# Editing a nanobody against a stress-response A/B barrel domain-containing protein

The target is a stress-response A/B barrel domain-containing protein.

Target sequence: MILRKQHEEKATPVLMHIVLFTLKKELDWTSEEVIDAERATHAHPNFIDEIKGWACGRNTTQREIAADFMVMGLFESRDDLNAYLIHPDHQAGVKKWQAIADWKVVDIELNSHSTLNRGLLARLNELTAVC

Starting nanobody, numbered sequentially like the target: EVQLVESGGGLVQPGGSLTLSCAASGFTSTPDFMAWYRQAPGKKRELVAGITKGGKTGYMDSVKGRFTISRDNAKNSVYLQMNSLRAEDTAVYYCATEYPRYPAPPDWLAGLWGQGTLVTVSS

The two are predicted to dock like this:
């Protein structure tokens, strides 16, 4: 199959946006502020149409190098990821997290090649599909 | 070299209006994202408004309906029309072309920003 360009870059890659949060000293999952931030993050897909996939969860292991909370989002374009970043619901969540955590971000470009889909994303889709 | 130059700040009465401008130069292609941030004395820098290359916009709640962000992709410029200004809008306003990936003050100040333009809203 030959890809044909129309107007420059025609296809945009799907993006996976990953955030790892580390709670600041003296905070844990019993802290009201932490629970409030977690709830706000879980709720983002209810308000932000650009989110096309979403998962978040608490770390379940005890290691010195472990983060405390992970967020993973899927976006259909860089423009959509940027729209998510500036969305007021996301910004409200950022303010909550800024008070209680530090974080690191990784954004990666995915493609629809079948080899990639046989990996984690394809497996999650199979395991979570509702018939 | 990439440069961001803000202009349009000044002293204005409550209820007044200002238009901020930011000229971006040294880019080899149109930036994917442009935004205005502000920092009031003693406060953390916060996103005021952003605009994507495709024209989608976002505003902080306290300015929604009063401020309008726009961009000219051919000129790599971004504008912020500020109406119905309030005393709490007093701040140094900064233009940026990227969303900060790690919110550390030195990183935010070290070169992702212009020098800022002061807006003072006072009667």
């Amino acid at each position: 199959m030959i890809l044909r360009k129309q107007h420059e870059e025609k296809a945009t890659p799907v993006l996976m946006h990953i955030v790892l949060f580390t709670l600041k000293k003296e905070l844990d999952w019993t802290s009201e502020e932490v629970i409030d931030a977690e709830r706000a993050t879980h709720a983002h897909p209810n308000f932000i149409d650009e989110i096309k996939g979403w998962a978040c969860g608490r770390n379940t292991t005890q290691r010195e190098i472990a983060a405390d909370f992970m967020v993973m989002g899927l976006f259909e374009s860089r423009d959509d990821l940027n729209a998510y970043l500036i969305h007021p619901d996301h910004q409200a969540g950022v303010k909550k997290w800024q008070a209680i955590a530090d974080w690191k971000v990784v954004d990666i470009e995915l493609n629809s090649h079948s080899t990639l889909n046989r990996g984690l994303l394809a497996r999650l889709n199979e395991l979570t599909a509702v018939c | 070299e990439v440069q961001l130059v803000e202009s349009g700040g000044g002293l204005v009465q409550p209820g007044g209006s200002l238009t901020l401008s930011c000229a971006a130069s040294g880019f080899t292609s149109t930036p994917d994202f442009m935004a205005w941030y502000r920092q009031a004395p003693g406060k953390k820098r916060e996103l005021v408004a952003g605009i994507t290359k495709g024209g989608k916009t976002g505003y902080m709640d306290s300015v929604k309906g009063r401020f309008t962000i726009s961009r000219d992709n051919a000129k790599n410029s971004v504008y912020l029309q500020m109406n119905s200004l309030r005393a709490e809008d007093t701040a140094v306003y900064y233009c940026a072309t990227e969303y900060p990936r790690y919110p550390a003050p030195p990183d935010w100040l070290a070169g992702l920003w212009g020098q800022g333009t002061l807006v003072t809203v006072s009667s």

Nothing here is measured: all structures and outcomes are computed predictions.

## Step 1: Phe33 to Ile

With Phe33 to Ile, predicted binding improves greatly over the starting sequence. In CDR1, Phe33 rests against the target's helical residues Asn82 and Ile86; isoleucine keeps both and adds Leu85. The binder shifts, giving up contacts from Asp32, Lys53 and Tyr99, but the compact, branched side chain probably fits this patch better. This variant becomes the parent sequence, on which the next edit is made.

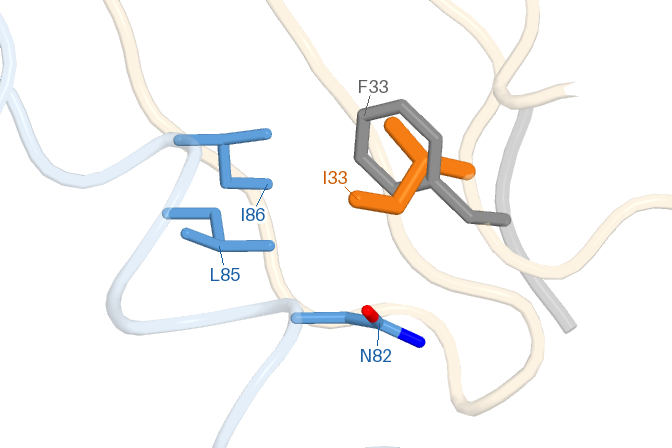
Phe33 to Ile, with the old side chain gray, the new one orange, and target Asn82, Leu85 and Ile86 blue. Only one of the repeated predictions is pictured each time, with dashes for its possible hydrogen bonds; the text follows the consensus of the predictions, so the two can differ.

## Step 2: Ile51 to Phe

When Ile51 to Phe is applied, binding is expected to weaken. This CDR2 position only grazes target Ile86 with either side chain, so the contacts do not explain the loss. Ile51 stays.

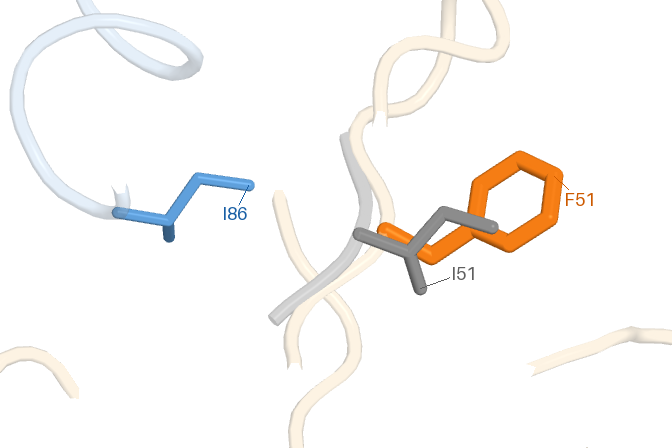
Ile51 to Phe, beside target Ile86.

## Step 3: Arg101 to Asp

According to the structural model, Arg101 to Asp increases binding to the target. Neither residue makes a lasting target contact, but binder Pro106, Asp107 and Leu109 now meet target Trp103, Gln98 and Leu85, respectively. The charge reversal may act indirectly, changing how CDR3 lies. The edit is carried forward.

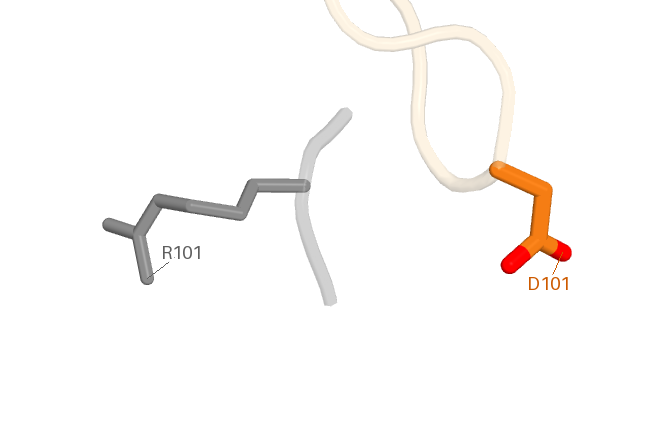
Arg101 to Asp, with the old binder laid onto the new pose and no target residue near enough to draw.

## Step 4: Gly50 to Gln

The predicted grip of the Gly50 to Gln variant loosens sharply. Glycine, in CDR2, lies at the edge of contact with target Ile86, whereas the variant cannot be placed reliably on the target. There may be too little room for a side chain. Gly50 stays.

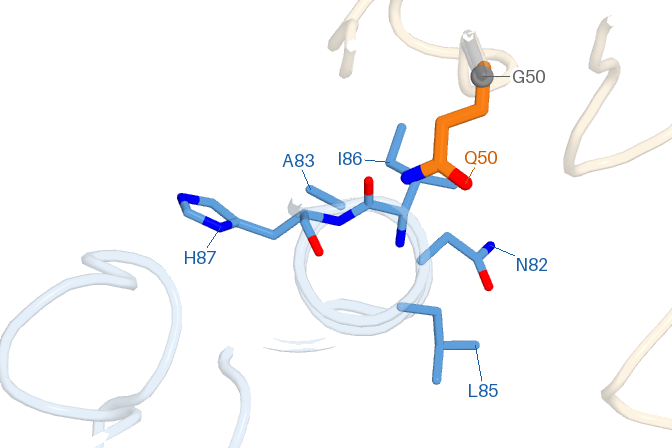
Gly50 to Gln, laid onto the earlier design's pose, with target Asn82, Ala83, Leu85, Ile86 and His87.

## Step 5: Asp107 to Gln

In the Asp107 to Gln variant, modelled binding is about as strong as in the parent sequence. Aspartate in CDR3 leans on target Gln98, while glutamine only brushes it, suggesting that neither this contact nor the negative charge is essential. The edit is not kept.

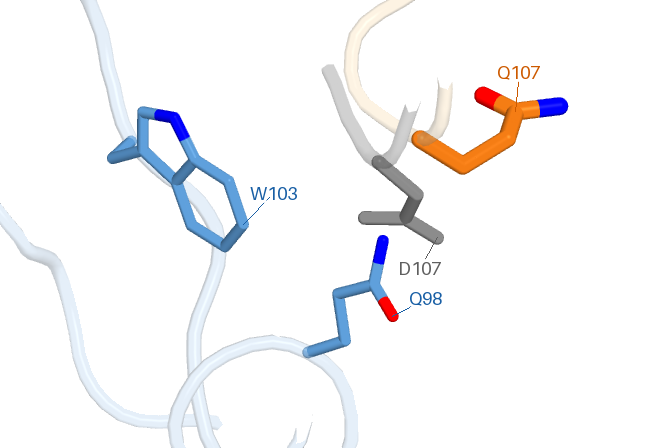
Asp107 to Gln, with target Gln98 and Trp103.

## Step 6: Gly50 to Arg

The binder is modified through Gly50 to Arg, and its predicted affinity falls steeply. Where glycine skims target Ile86, long, charged arginine leaves the binding arrangement uncertain. As with glutamine, crowding is a plausible cause, and the edit is dropped.

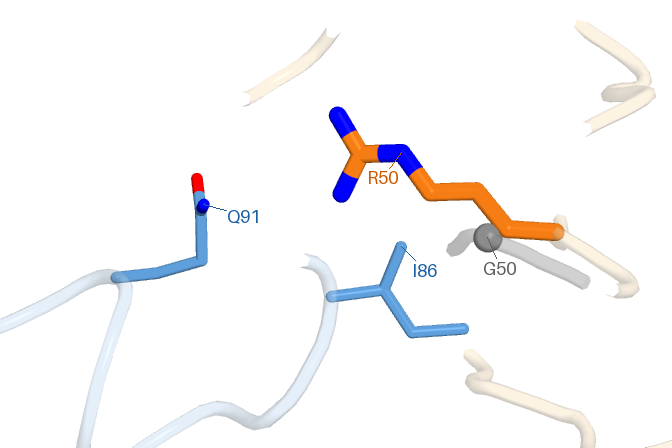
Gly50 to Arg, with target Ile86 and Gln91.

## Step 7: Gly50 to Leu

With Gly50 to Leu, computed binding deteriorates greatly versus the parent sequence. Leucine does settle against target Ile86, but the binder moves. Its Thr52 trades target Ala83 for Ile86, and its Pro100 reaches target Leu85 and Gln91, while its Leu47 and Pro106 lose target Gln91 and Trp103.

Polar, charged and hydrophobic replacements all fare badly, which points to size, or to a backbone shape that glycine allows. Gly50 remains.

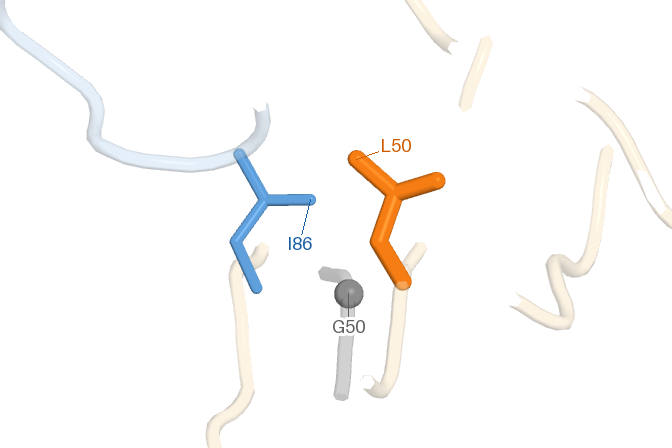
Gly50 to Leu, beside target Ile86.

## Step 8: Ile33 to Gln

When Ile33 to Gln is applied, binding is predicted to weaken greatly. Glutamine retains target Asn82 but loses the hydrophobic pair Leu85 and Ile86, which its polar amide probably suits poorly. The binder also shifts, with Tyr102 and Pro103 gaining contacts as Pro106, Asp107 and Leu109 lose them. Ile33 stays.

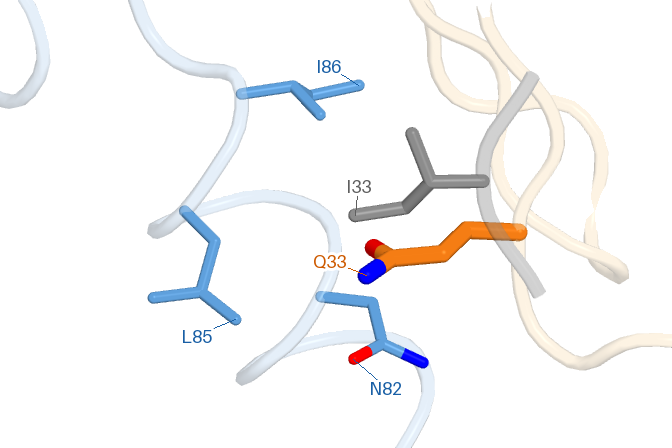
Ile33 to Gln, with target Asn82, Leu85 and Ile86.

## Step 9: Thr57 to Ile

According to the structural model, Thr57 to Ile leaves binding essentially unaffected. Both residues at this CDR2 position make only glancing contact with target Ile86, so the added hydrophobicity seems to go unused. Binder Pro106 loses target Trp103 at no evident cost. Thr57 is retained.

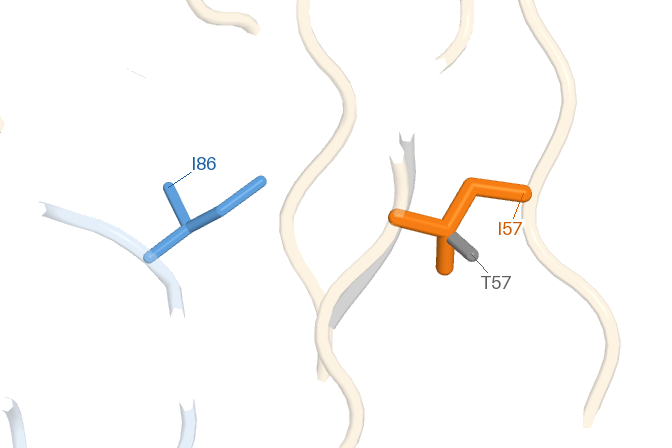
Thr57 to Ile, beside target Ile86.

## Step 10: Ile51 to Phe

The modelled grip of the Ile51 to Phe variant loosens, this time with Asp101 present. Position 51 still hardly reaches target Ile86. Binder Glu46 gains a salt bridge to target Lys95 and binder Leu47 meets target Ile86, while binder Pro106 and Leu109 lose target Trp103 and Ile86. The two losses with phenylalanine suggest that its ring disturbs the binder's own packing. The edit is discarded.

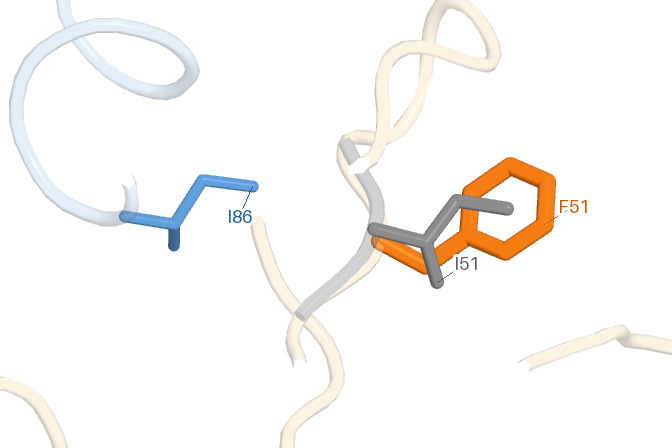
Ile51 to Phe, with target Ile86.

## Step 11: Ile33 to Leu

In the Ile33 to Leu variant, predicted binding is weaker than in the parent sequence. Leucine holds target Asn82 and Ile86 but misses Leu85, and the three CDR3 contacts gained in step 3 disappear. Because these side chains are isomers that differ in where they branch, shape appears to matter as well as hydrophobicity. Ile33 stays.

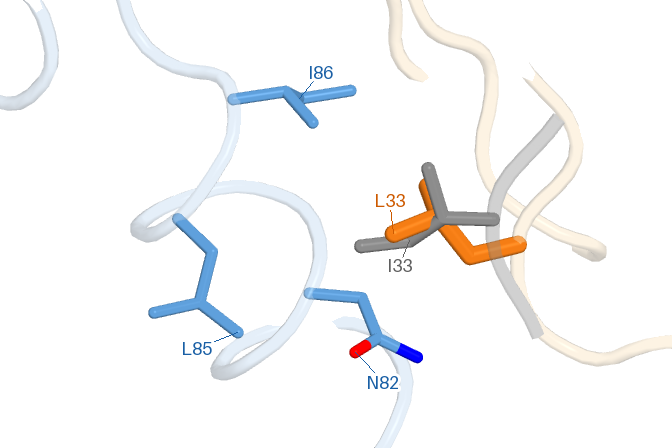
Ile33 to Leu, with target Asn82, Leu85 and Ile86.

## Step 12: Ile33 to His

The binder is altered through Ile33 to His, and its computed affinity falls sharply. Histidine forms a hydrogen bond to target Asn82 but abandons Leu85 and Ile86. Elsewhere, binder Asp32 regains target Arg78 and binder Pro106 leaves target Trp103. The new hydrogen bond apparently cannot repay the lost hydrophobic packing, and the edit is dropped.

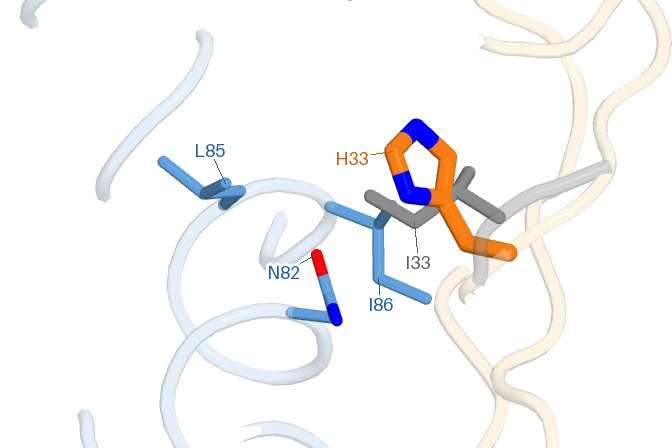
Ile33 to His, with target Asn82, Leu85 and Ile86.

## Step 13: Asp107 to Gly

With Asp107 to Gly, predicted binding improves over the parent sequence. Aspartate's packing against target Gln98 gives way to faint contacts with Val94, Gln98 and Trp103, but the backbone of neighbouring binder Pro106 now hydrogen-bonds to target Gln98. Glycine's small size and flexibility may let the loop settle in a way that aspartate and glutamine do not. The edit joins the parent sequence.

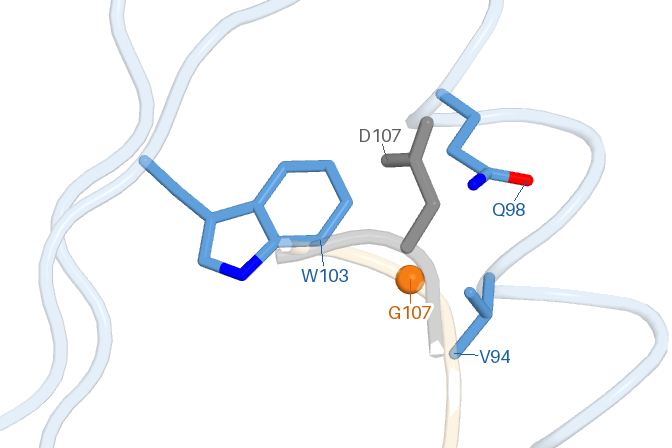
Asp107 to Gly, with target Val94, Gln98 and Trp103.

## Step 14: Lys53 to Ser

When Lys53 to Ser is applied, binding is expected to persist almost unchanged. The backbone of Lys53, in CDR2, hydrogen-bonds to target Asp79, which serine only grazes. Binder Thr52 and Gly54 also bond to that aspartate and may be enough to hold it. Lys53 stays.

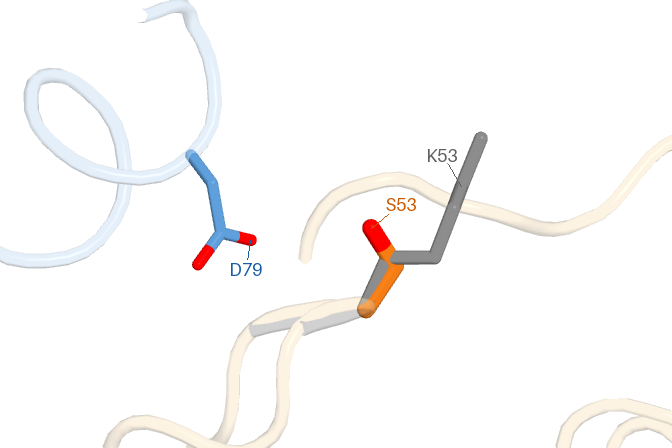
Lys53 to Ser, beside target Asp79.

## Step 15: Ile33 to Gln

According to the structural model, Ile33 to Gln decreases binding with Gly107 present, though less severely than in step 8. Packing against target Asn82, Leu85 and Ile86 dwindles to a light touch on Ile86, again suggesting a poor match for a polar side chain. The edit is not kept.

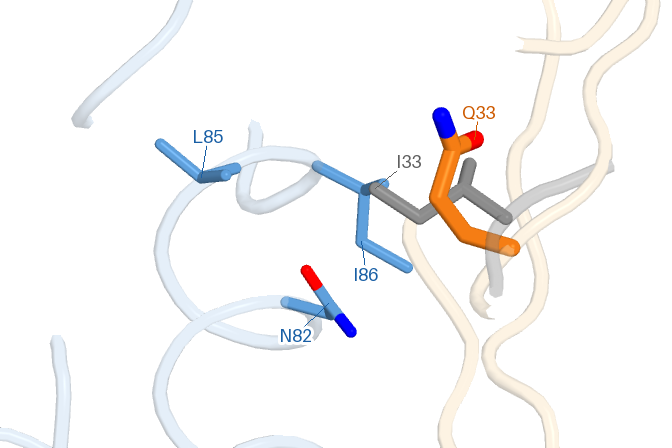
Ile33 to Gln, beside target Asn82, Leu85 and Ile86.

## Step 16: Lys53 to Ile

The predicted grip of the Lys53 to Ile variant neither tightens nor loosens appreciably. The hydrogen bond to target Asp79 comes from the backbone and survives the swap. Together with serine, this suggests that lysine's charge contributes little, despite the acidic neighbour. The parent sequence is unchanged.

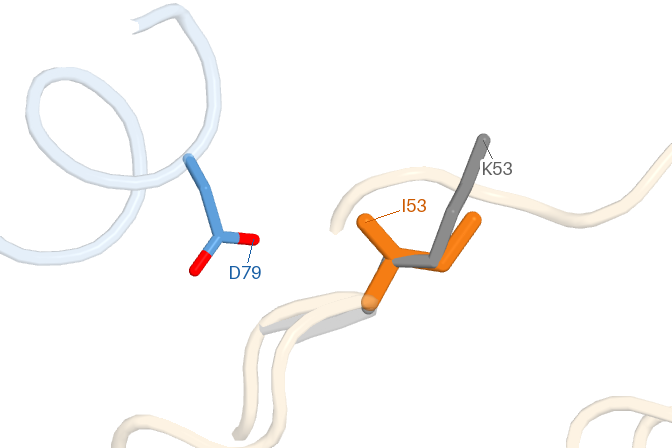
Lys53 to Ile, beside target Asp79.

## Step 17: Gly58 to Asp

In the Gly58 to Asp variant, computed binding is about as strong as in the parent sequence. This CDR2 glycine brushes target Ile86 and Pro88, whereas aspartate presses against both and His87. The cost of placing a charge against a largely nonpolar surface may offset the extra contact. Gly58 stays.

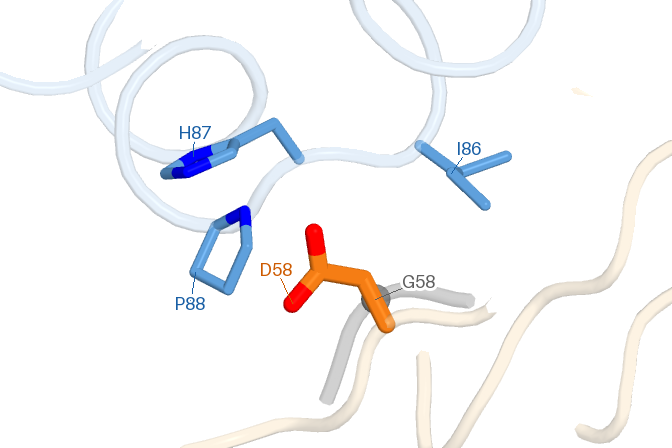
Gly58 to Asp, with target Ile86, His87 and Pro88.

## The resulting design

The best design combines Phe33 to Ile, Arg101 to Asp and Asp107 to Gly. It is predicted to bind far better than the starting nanobody, and its interface is modelled with confidence.

Final sequence: EVQLVESGGGLVQPGGSLTLSCAASGFTSTPDIMAWYRQAPGKKRELVAGITKGGKTGYMDSVKGRFTISRDNAKNSVYLQMNSLRAEDTAVYYCATEYPDYPAPPGWLAGLWGQGTLVTVSS

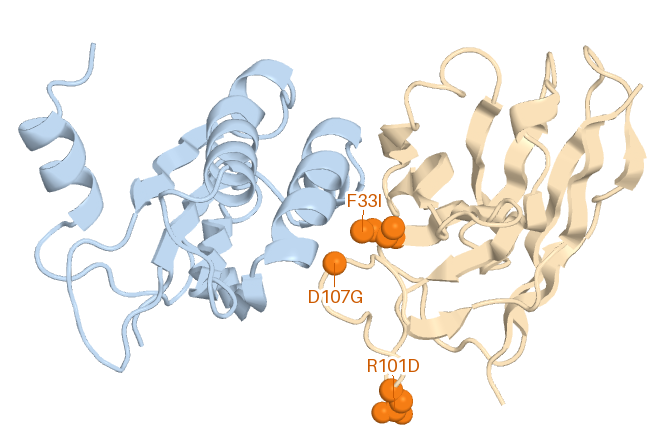
The whole final complex, with the target pale blue, the binder pale orange and the side chains that differ from the start as orange spheres.

## What this target wants from a binder

The predictions favor closely fitted hydrophobic packing on target Leu85 and Ile86, supplied by binder Ile33 and Leu109. At position 33, isoleucine outperforms aromatic and polar alternatives, and even leucine.

In CDR2, binder Thr52 and the backbones of Lys53 and Gly54 hydrogen-bond to target Asp79, while binder Lys56 forms salt bridges with target Glu50 and Asp80. Framework Leu47 lies against target Gln91. Of these binder positions only 53 is varied, so the roles of the others rest on modelled contacts alone.

In CDR3, the predictions favor aspartate over arginine at 101 and glycine at 107, apparently because they help binder Pro106 meet target Trp103 and Gln98. Binder positions 53, 57 and 58 tolerate the replacements tried, without clear gain. The edits to avoid are a bulky side chain at 50, phenylalanine at 51 and a polar residue at 33, even when they bring new contacts.